# Tuning a minibinder against a Spiribacter DUF4168 protein

The target, a DUF4168 domain-containing protein from Spiribacter: MSLSLAALMAASMTAGAQSDGGTDFSDDQIDQFVEAQNEVMEIRNEYVQRIESTEDREEAMALEQEGNEMMVEAVEDTGLNVDTYSSIAQAASENPELAERIQSMMD

The starting design, a 94-residue minibinder: MLEKIKKLIKKLKKVIKEAIKKNPFEPSEDFKKKIEEFKKAVKKLLKEASEEERKEIRRELRKLLQELIGAPNNPPSPYALILRVVRVIRELLQ

Co-folded model of the target and the binder:
Amino acid sequence: MSLSLAALMAASMTAGAQSDGGTDFSDDQIDQFVEAQNEVMEIRNEYVQRIESTEDREEAMALEQEGNEMMVEAVEDTGLNVDTYSSIAQAASENPELAERIQSMMD
Amino acid sequence: MLEKIKKLIKKLKKVIKEAIKKNPFEPSEDFKKKIEEFKKAVKKLLKEASEEERKEIRRELRKLLQELIGAPNNPPSPYALILRVVRVIRELLQ
């Protein structure tokens, strides 16, 4: 009775589970990655500036921890988990076509 | 002296690349140890360096800092671990 619903879910899951290891991701996952990447880049740039401007070692260490936590939250807010985000990032580093697709979407 | 700092930076870049593959968002204990080893090695070079050599070392560290914070031409790898490296470089430049 739930065959039609299961078929739809199976079709949408195919790109991530049945393809050649870490290089085949759904369009939804790539969209989520781009959204997360934009936020992660903003957080990184802000926290780099704050770390560069502080002379207090303890404050710099706190900023590092805070920035890392915010980046994780930004990824999870898109619906990705950190492992999937990292897999897409690694695949893009090995696949120039994927890298260019992602870069063009971030503009 | 220039060759020594360039070797240390090349080693650091390999450490960062490997750490990103494992967990780009949380520094492992191995990553933390290797960053501290880098910091100590550069501090030793700075203590042993002439004034001209210190200028060269600082120039290489500033160049590395710009590479780490510059806009990526590719989709960027997760750079959460980069904040620690930036902090360490800033300490070395102080």
């Amino acid at each position: 009775m739930s065959l039609s619903l299961a078929a739809l879910m199976a079709a949408s899951m195919t790109a991530g589970a049945q393809s050649d290891g870490g290089t085949d991701f759904s369009d939804d996952q790539i969209d989520q990655f781009v959204e997360a990447q934009n936020e992660v880049m903003e957080i990184r740039n802000e926290y780099v500036q704050r770390i560069e401007s502080t002379e207090d070692r303890e404050e710099a260490m706190a900023l590092e921890q805070e920035g890392n936590e915010m980046m994780v939250e930004a990824v999870e807010d898109t619906g990705l988990n950190v492992d999937t985000y990292s897999s897409i990032a690694q695949a893009a580093s090995e696949n120039p076509e994927l890298a260019e697709r992602i870069q063009s979407m971030m503009d | 002296m220039l060759e020594k700092i360039k070797k240390l930076i090349k080693k650091l870049k390999k450490v960062i690349k490997e750490a990103i593959k494992k967990n780009p968002f949380e520094p492992s204990e191995d990553f933390k140890k290797k960053i501290e080893e880098f910091k100590k090695a550069v501090k030793k070079l700075l203590k042993e360096a002439s004034e001209e050599e210190r200028k060269e070392i600082r120039r290489e560290l500033r160049k590395l800092l710009q590479e780490l914070i510059g806009a990526p031409n590719n989709p960027p790898s997760p750079y959460a671990l980069i904040l620690r490296v930036v902090r360490v470089i800033r300490e070395l430049l102080q």

The site was mostly helical, with greasy target residues such as V48, I51 and M71 near charged ones such as R57 and E64. The binder met it with its fourth helix and several loops. Every structure and outcome here came from computational prediction rather than experiment. Substitutions were always in the binder, each made on the best design so far, called the working design.

## 1. P72→N and E91→D

Loop residue P72 rested on target M41, and E91, in helix 4, formed a salt bridge with target R57. All told, the variant was predicted to bind more weakly. It had no reliable placement on the target. Asparagine may have loosened the loop, or the shorter aspartate may have fallen short of R57.

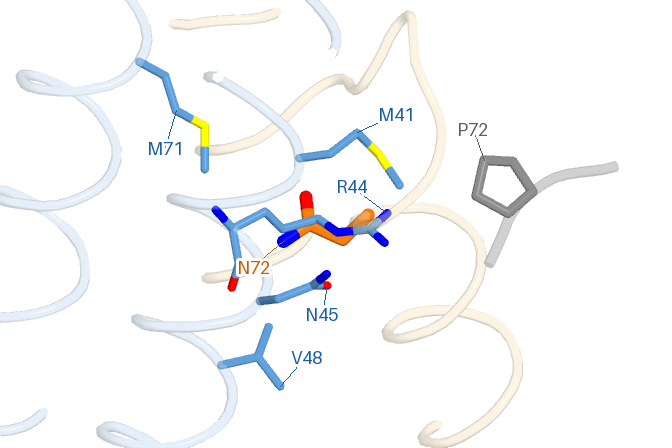
P72→N overlaid on the earlier pose near target M41 and R44, with the old side chain gray, the new one orange and target residues blue. In every panel, a dashed line is a polar contact in that particular model; the text counts only contacts that most of the models share.

## 2. P75→V and L83→H

Loop residue P75 touched target A92 and A99, while L83, in helix 4, nestled among target Y47, V48, I51, E64, G67 and M71. Honestly, this one looked like a step backward in the prediction. Its position was uncertain. A polar ring probably suited that largely greasy pocket poorly, though the lost proline could also have mattered.

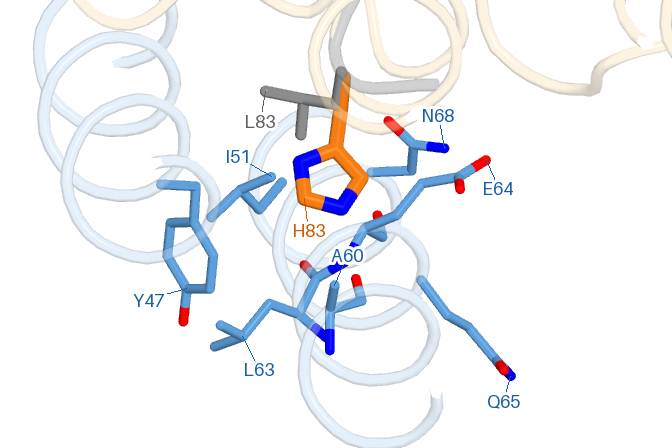
L83→H overlaid on the earlier pose near target Y47, I51 and E64.

## 3. I69→N, N74→Y and R87→N

I69, in helix 3, leaned on target V48, and loop residue N74 grazed target A99 and Q103. R87, in helix 4, lay along target I51, A60 and M61 and paired with E64. Given these substitutions, expected binding was diminished. No dependable arrangement emerged. Asparagine lacks both isoleucine's greasy surface and arginine's reach and charge, so either loss was a plausible cause.

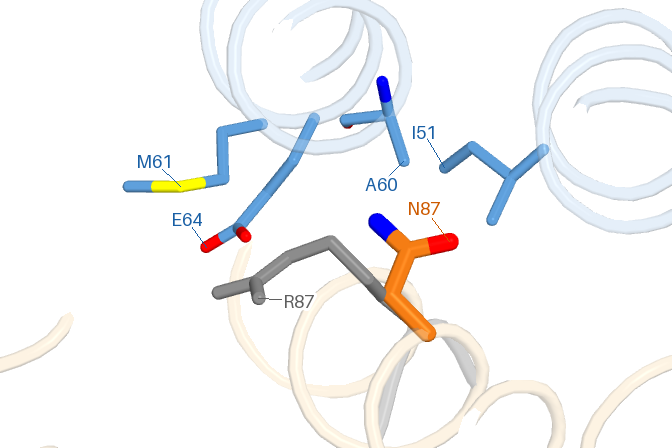
R87→N overlaid on the earlier pose near target I51, A60, M61 and E64.

## 4. N74→G, V86→A and E91→I

N74 skimmed the target from its loop, while in helix 4, V86 contacted target V48 and E91 paired with target R57. Predicted binding afterward was weaker. The complex was poorly defined. Alanine may have left a gap over V48, but a more flexible loop and a missing charge came with it.

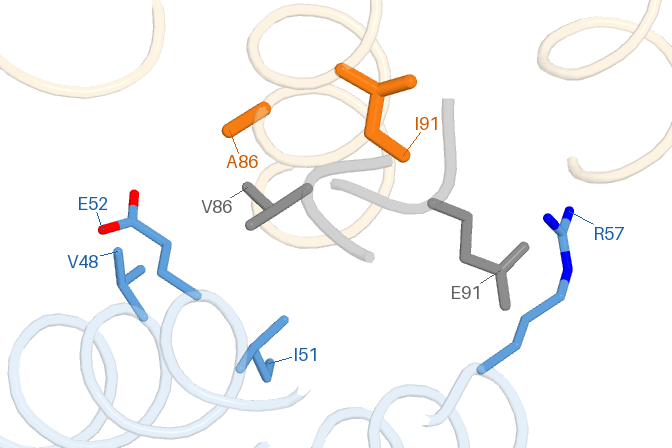
V86→A and E91→I near target V48, I51, E52 and R57.

## 5. F25→S, I69→Q and N74→Y

Loop residue F25 covered target M71, V72, V75, V82 and Y85. I69 met target V48, and N74 was peripheral. In this variant, the modelled bond with the target was weaker than in the working design. The binder found no clear resting place, perhaps because two hydrophobic contact residues had turned polar together.

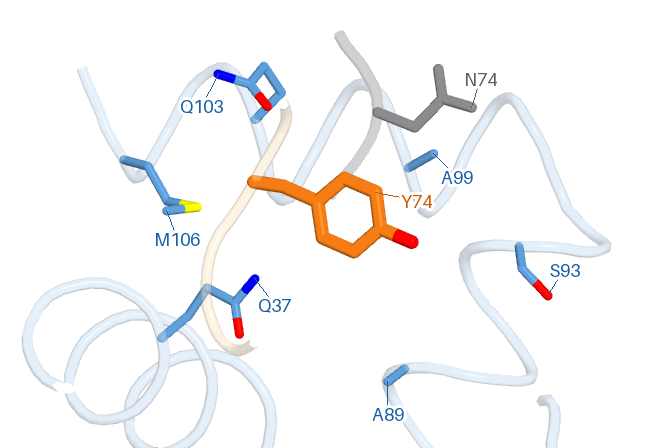
N74→Y overlaid on the earlier pose near target S93, A99 and Q103.

## 6. L83→N

This time only L83 changed, in the pocket lined by target Y47, V48, I51 and M71. Set against the working design, the variant was a weaker predicted binder. Its pose was unreliable. Asparagine is close to leucine in size, so the likely problem was burying an amide where a hydrocarbon had been.

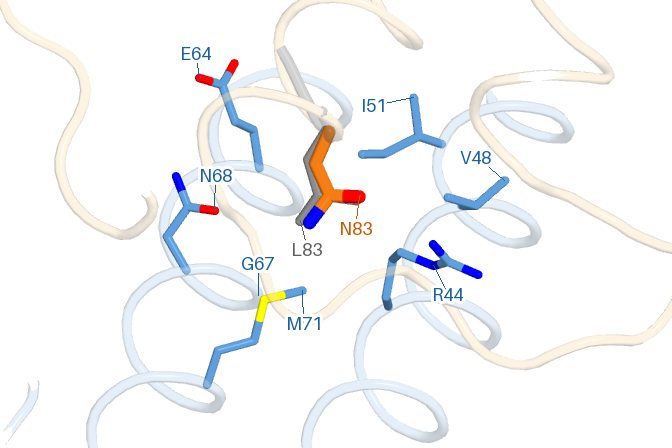
L83→N overlaid on the earlier pose near target V48, I51 and M71.

## 7. F25→L, N74→M and E91→M

F25 sat on the hydrophobic patch around target V75, N74 brushed target A99 and Q103, and E91 bridged to target R57. All told, the variant was predicted to bind more strongly, and it became the working design.

The pose shifted. L25 kept target V75, V82 and Y85 but left M71 and V72. M74 settled against target Q103, and M91 lay along target R57 without a salt bridge. Binder P24, E26 and P76 picked up target Y85, V72 and S93, respectively, while binder P78 lost Y85. Flexible hydrophobic side chains may have allowed a better seating, though no single substitution could claim the credit.

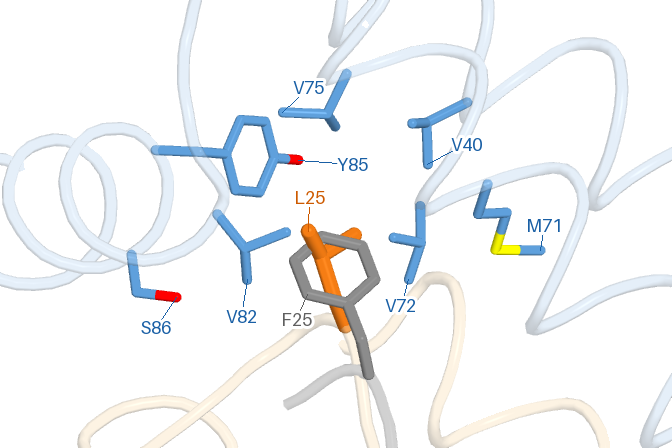
F25→L near target M71, V75, V82 and Y85.

## 8. Y79→R and R87→Q

Loop residue Y79 now touched target Q37, V40, M41 and R44, and R87 still paired with target E64. Honestly, the prediction looked like a big step backward. No convincing complex formed. Glutamine could not keep the salt bridge, and the new arginine may have been repelled by target R44.

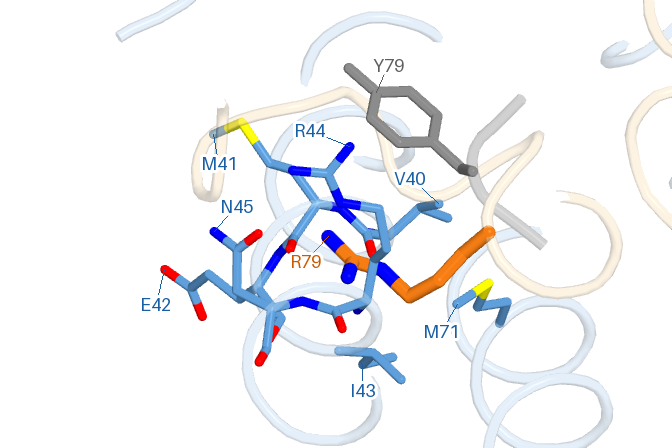
Y79→R overlaid on the earlier pose near target V40, M41 and R44.

## 9. R87→Y and R90→S

R87 spanned target I51, A60, M61 and E64. One turn along, R90 lay against target E52 and hydrogen-bonded to its backbone. Given this pair, expected binding was diminished.

Y87 kept target A60 and M61 but lost I51 and the salt bridge, and S90 only grazed target I51 and E52. Binder L83 also lost target E64. Binder Y79 gained target M71, and binder Q94 reached target T54 and E55, but these apparently did not make up for the arginines.

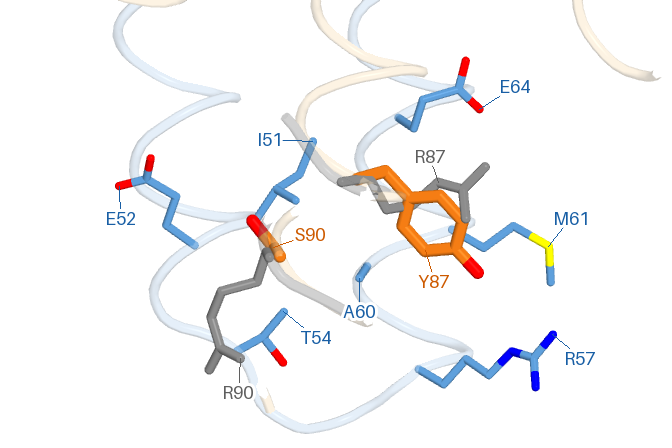
R87→Y and R90→S near target I51, E52, A60, M61 and E64.

## 10. K21→I and R87→F

K21, in helix 1, brushed target Q90 and S93, while R87 held its salt bridge to target E64. Computed binding afterward was much weaker. The binder's placement was doubtful. Phenylalanine offers E64 no charge partner, a plausible cost, although K21→I was not tested separately.

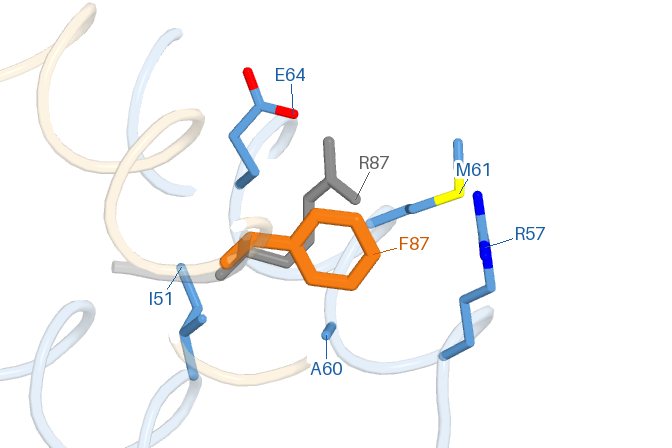
R87→F near target I51, A60, M61 and E64.

## 11. K22→E

K22, in helix 1, made only glancing contact with target S86. In this variant, the predicted bond was far weaker than in the working design. There was no trustworthy pose. So faint a contact did not explain the result, though added negative charge may have been unwelcome near an acidic target.

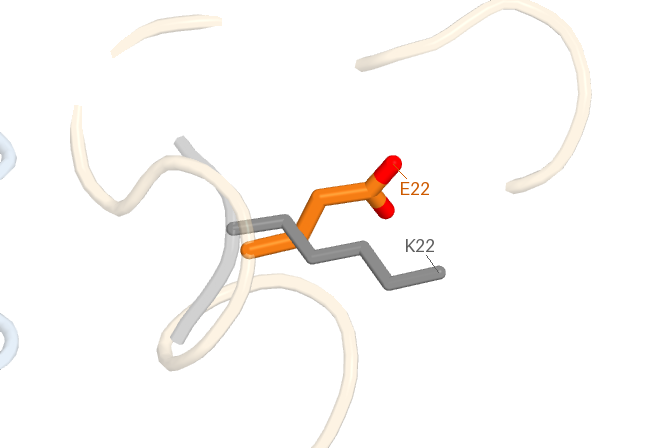
K22→E overlaid on the earlier pose, with no target residue close enough to be drawn.

## 12. P72→A, Y79→S and L83→F

P72 no longer had a steady target contact, Y79 lay against target Q37, V40, M41 and R44, and L83 filled its pocket. Set against the working design, this was a much weaker predicted binder. Its location was unresolved. Phenylalanine may have been too bulky for the pocket, but the loop substitutions clouded that reading.

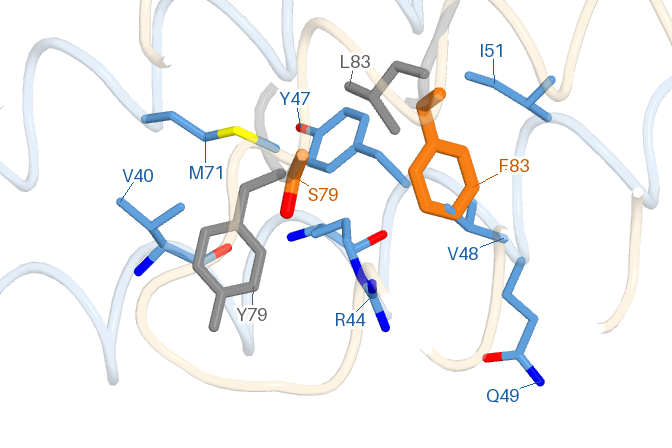
L83→F and Y79→S overlaid on the earlier pose near target R44, Y47, I51 and M71.

## 13. K39→Q and I69→P

K39, in helix 2, sat near the like charge of target R57. I69 touched target V48 and made a backbone hydrogen bond to target R44. All told, the variant was predicted to bind far more weakly. It did not dock convincingly. Proline may have distorted helix 3, outweighing any relief from removing the lysine.

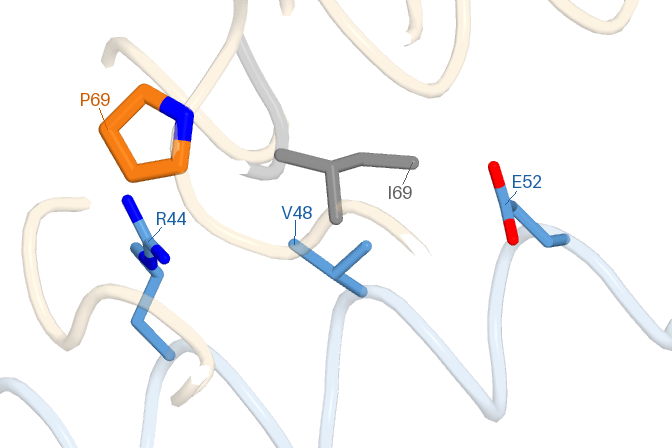
I69→P overlaid on the earlier pose near target R44, V48 and E52.

## 14. K21→E

K21 lightly touched target Q90 and S93 from helix 1. Honestly, the prediction looked like a wash, and the working design stayed as it was. E21 still skimmed Q90. This position, probably exposed to solvent, tolerated the charge reversal that neighboring K22 had not, a contrast the contacts left unexplained.

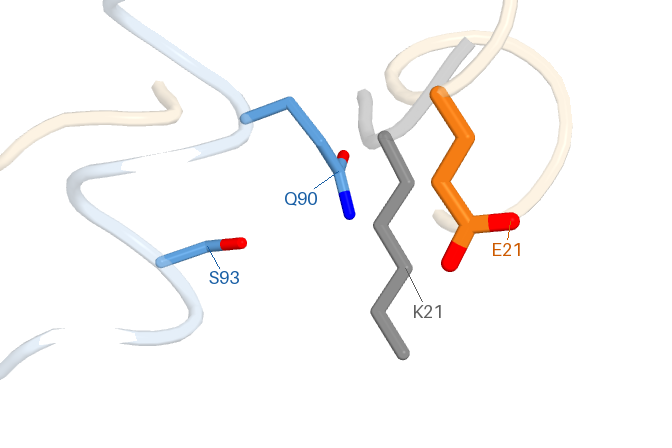
K21→E near target Q90 and S93.

## 15. K17→V and Y79→S

K17, in helix 1, had no steady target contact, while Y79 covered target Q37, V40, M41 and R44. Given these substitutions, expected binding was improved, and both were carried forward.

The pose shifted again. V17 met target L8, S79 only grazed target R44 and M71, and binder P78 gained target Q37. The smaller serine may have let the loop resettle, or valine's new contact may have helped. Either way, the tyrosine was dispensable here, which cast more suspicion on the other substitutions in variant 12.

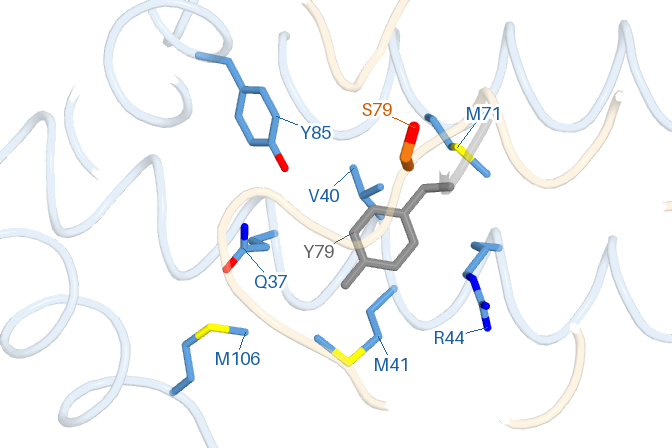
Y79→S near target Q37, V40, M41, R44 and M71.

## 16. L83→D

L83 still sat among target Y47, V48, I51, E64, G67 and M71. Predicted binding after this substitution was much weaker. No credible pose remained. Burying a carboxylate among hydrophobic residues and beside the acidic E64 was probably costly on both counts.

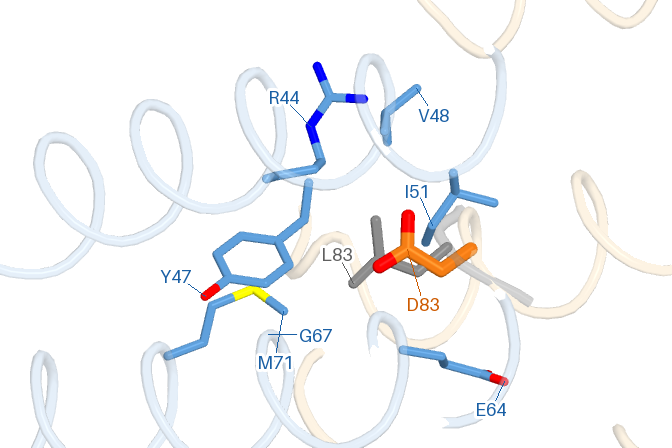
L83→D near target Y47, V48, I51, E64 and M71.

## 17. M74→V and L83→N

M74 had by now lost steady contact with the target, whereas L83 remained in its pocket. In this variant, the modelled bond was far weaker than in the working design. The arrangement was uncertain. L83→N had already lowered predicted binding by itself, making it the likelier cause.

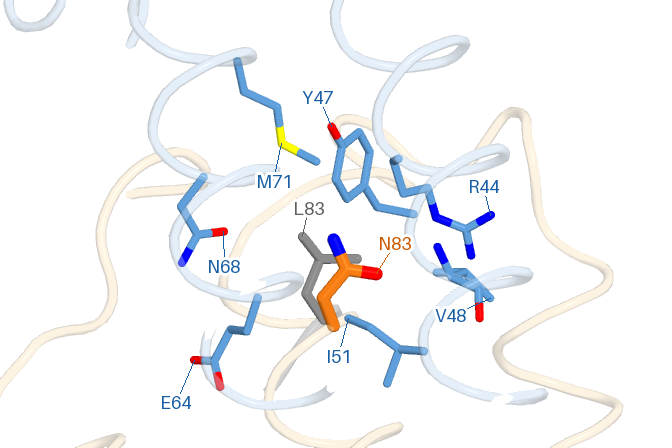
L83→N overlaid on the earlier pose near target Y47, V48, I51 and M71.

## 18. V17→A, L25→Q and L68→I

V17 touched target L8, and L25 lay on target V40, V75, V82 and Y85. L68, in helix 3, contacted target L5 and made a backbone hydrogen bond to target R44. Set against the working design, the variant was a far weaker predicted binder. It could not be placed with confidence. Polar glutamine on the greasy patch was one suspect, as serine had been in variant 5, but neither was tested alone.

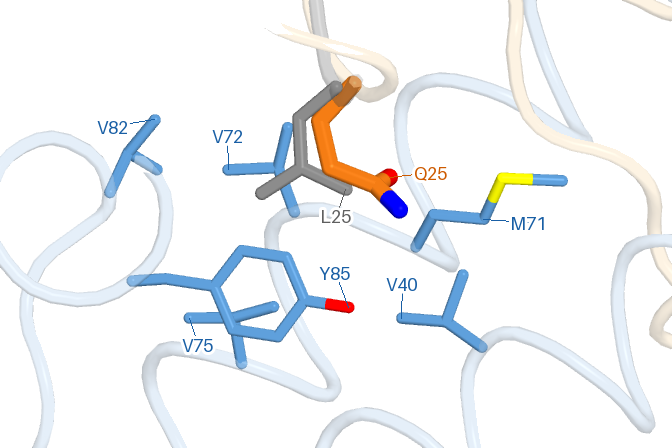
L25→Q overlaid on the earlier pose near target V40, V75, V82 and Y85.

## 19. Q94→N

Q94, the binder's C-terminal residue, brushed target E55 and R57. All told, the variant was predicted to bind more strongly, and it became the working design.

N94 rested against target E55 and hydrogen-bonded to its backbone. Binder R90 gained a salt bridge to E55 and a hydrogen bond to the backbone of target T54, and binder M91 also reached E55. Binder L68 lost its bond to target R44. The shorter amide seemed to draw the end of helix 4 snugly against this target loop.

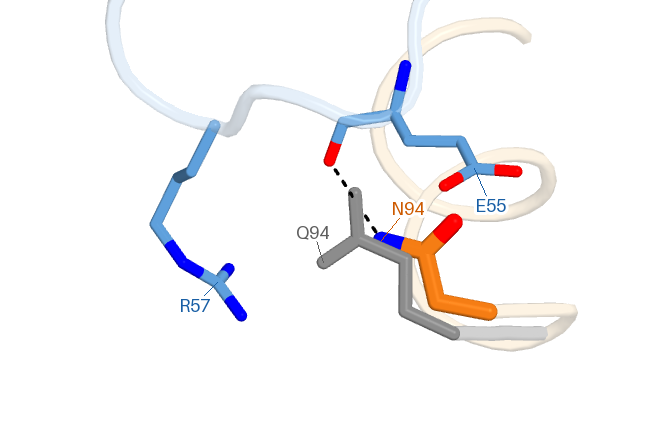
Q94→N near target E55 and R57.

## What this target wants from a binder

Variant 19 was the best overall, with a confidently modelled interface and far stronger predicted binding than the start. It carried K17→V, F25→L, N74→M, Y79→S, E91→M and Q94→N.

The final sequence: MLEKIKKLIKKLKKVIVEAIKKNPLEPSEDFKKKIEEFKKAVKKLLKEASEEERKEIRRELRKLLQELIGAPNMPPSPSALILRVVRVIRMLLN

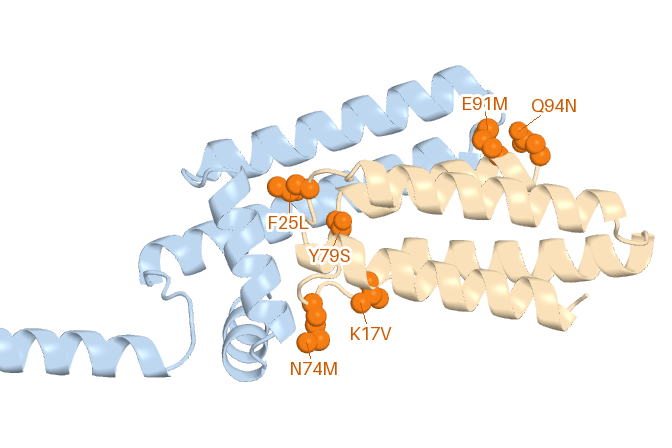
The whole final complex, with the target pale blue, the binder pale orange and side chains that differ from the start as orange spheres.

The predictions favored an interface built on binder helix 4, with leucine at 83 in the pocket formed by target Y47, V48, I51 and M71. Asparagine and aspartate there each lowered predicted binding unaided, and variants with histidine or phenylalanine also lost ground. Arginine appeared to suit 87, where it covered target I51, A60 and M61 and paired with E64, although it was only ever replaced alongside other changes. Binder R84 also paired with E64.

Around that core, the predictions favored hydrophobic side chains at binder 25, over target V75, V82 and Y85, and at 69 and 86, over target V48, again on evidence from combined substitutions. At the C-terminal end, they favored R90 and a short amide at 94 to engage the target's backbone from E52 to E55. Position 91 could do without a salt bridge, 79 could be small, and 21 accepted either charge.

The changes to avoid, by these predictions, were polar residues in the greasy sites, loss of the arginines at 87 and 90, glutamate at 22 and probably proline at 69.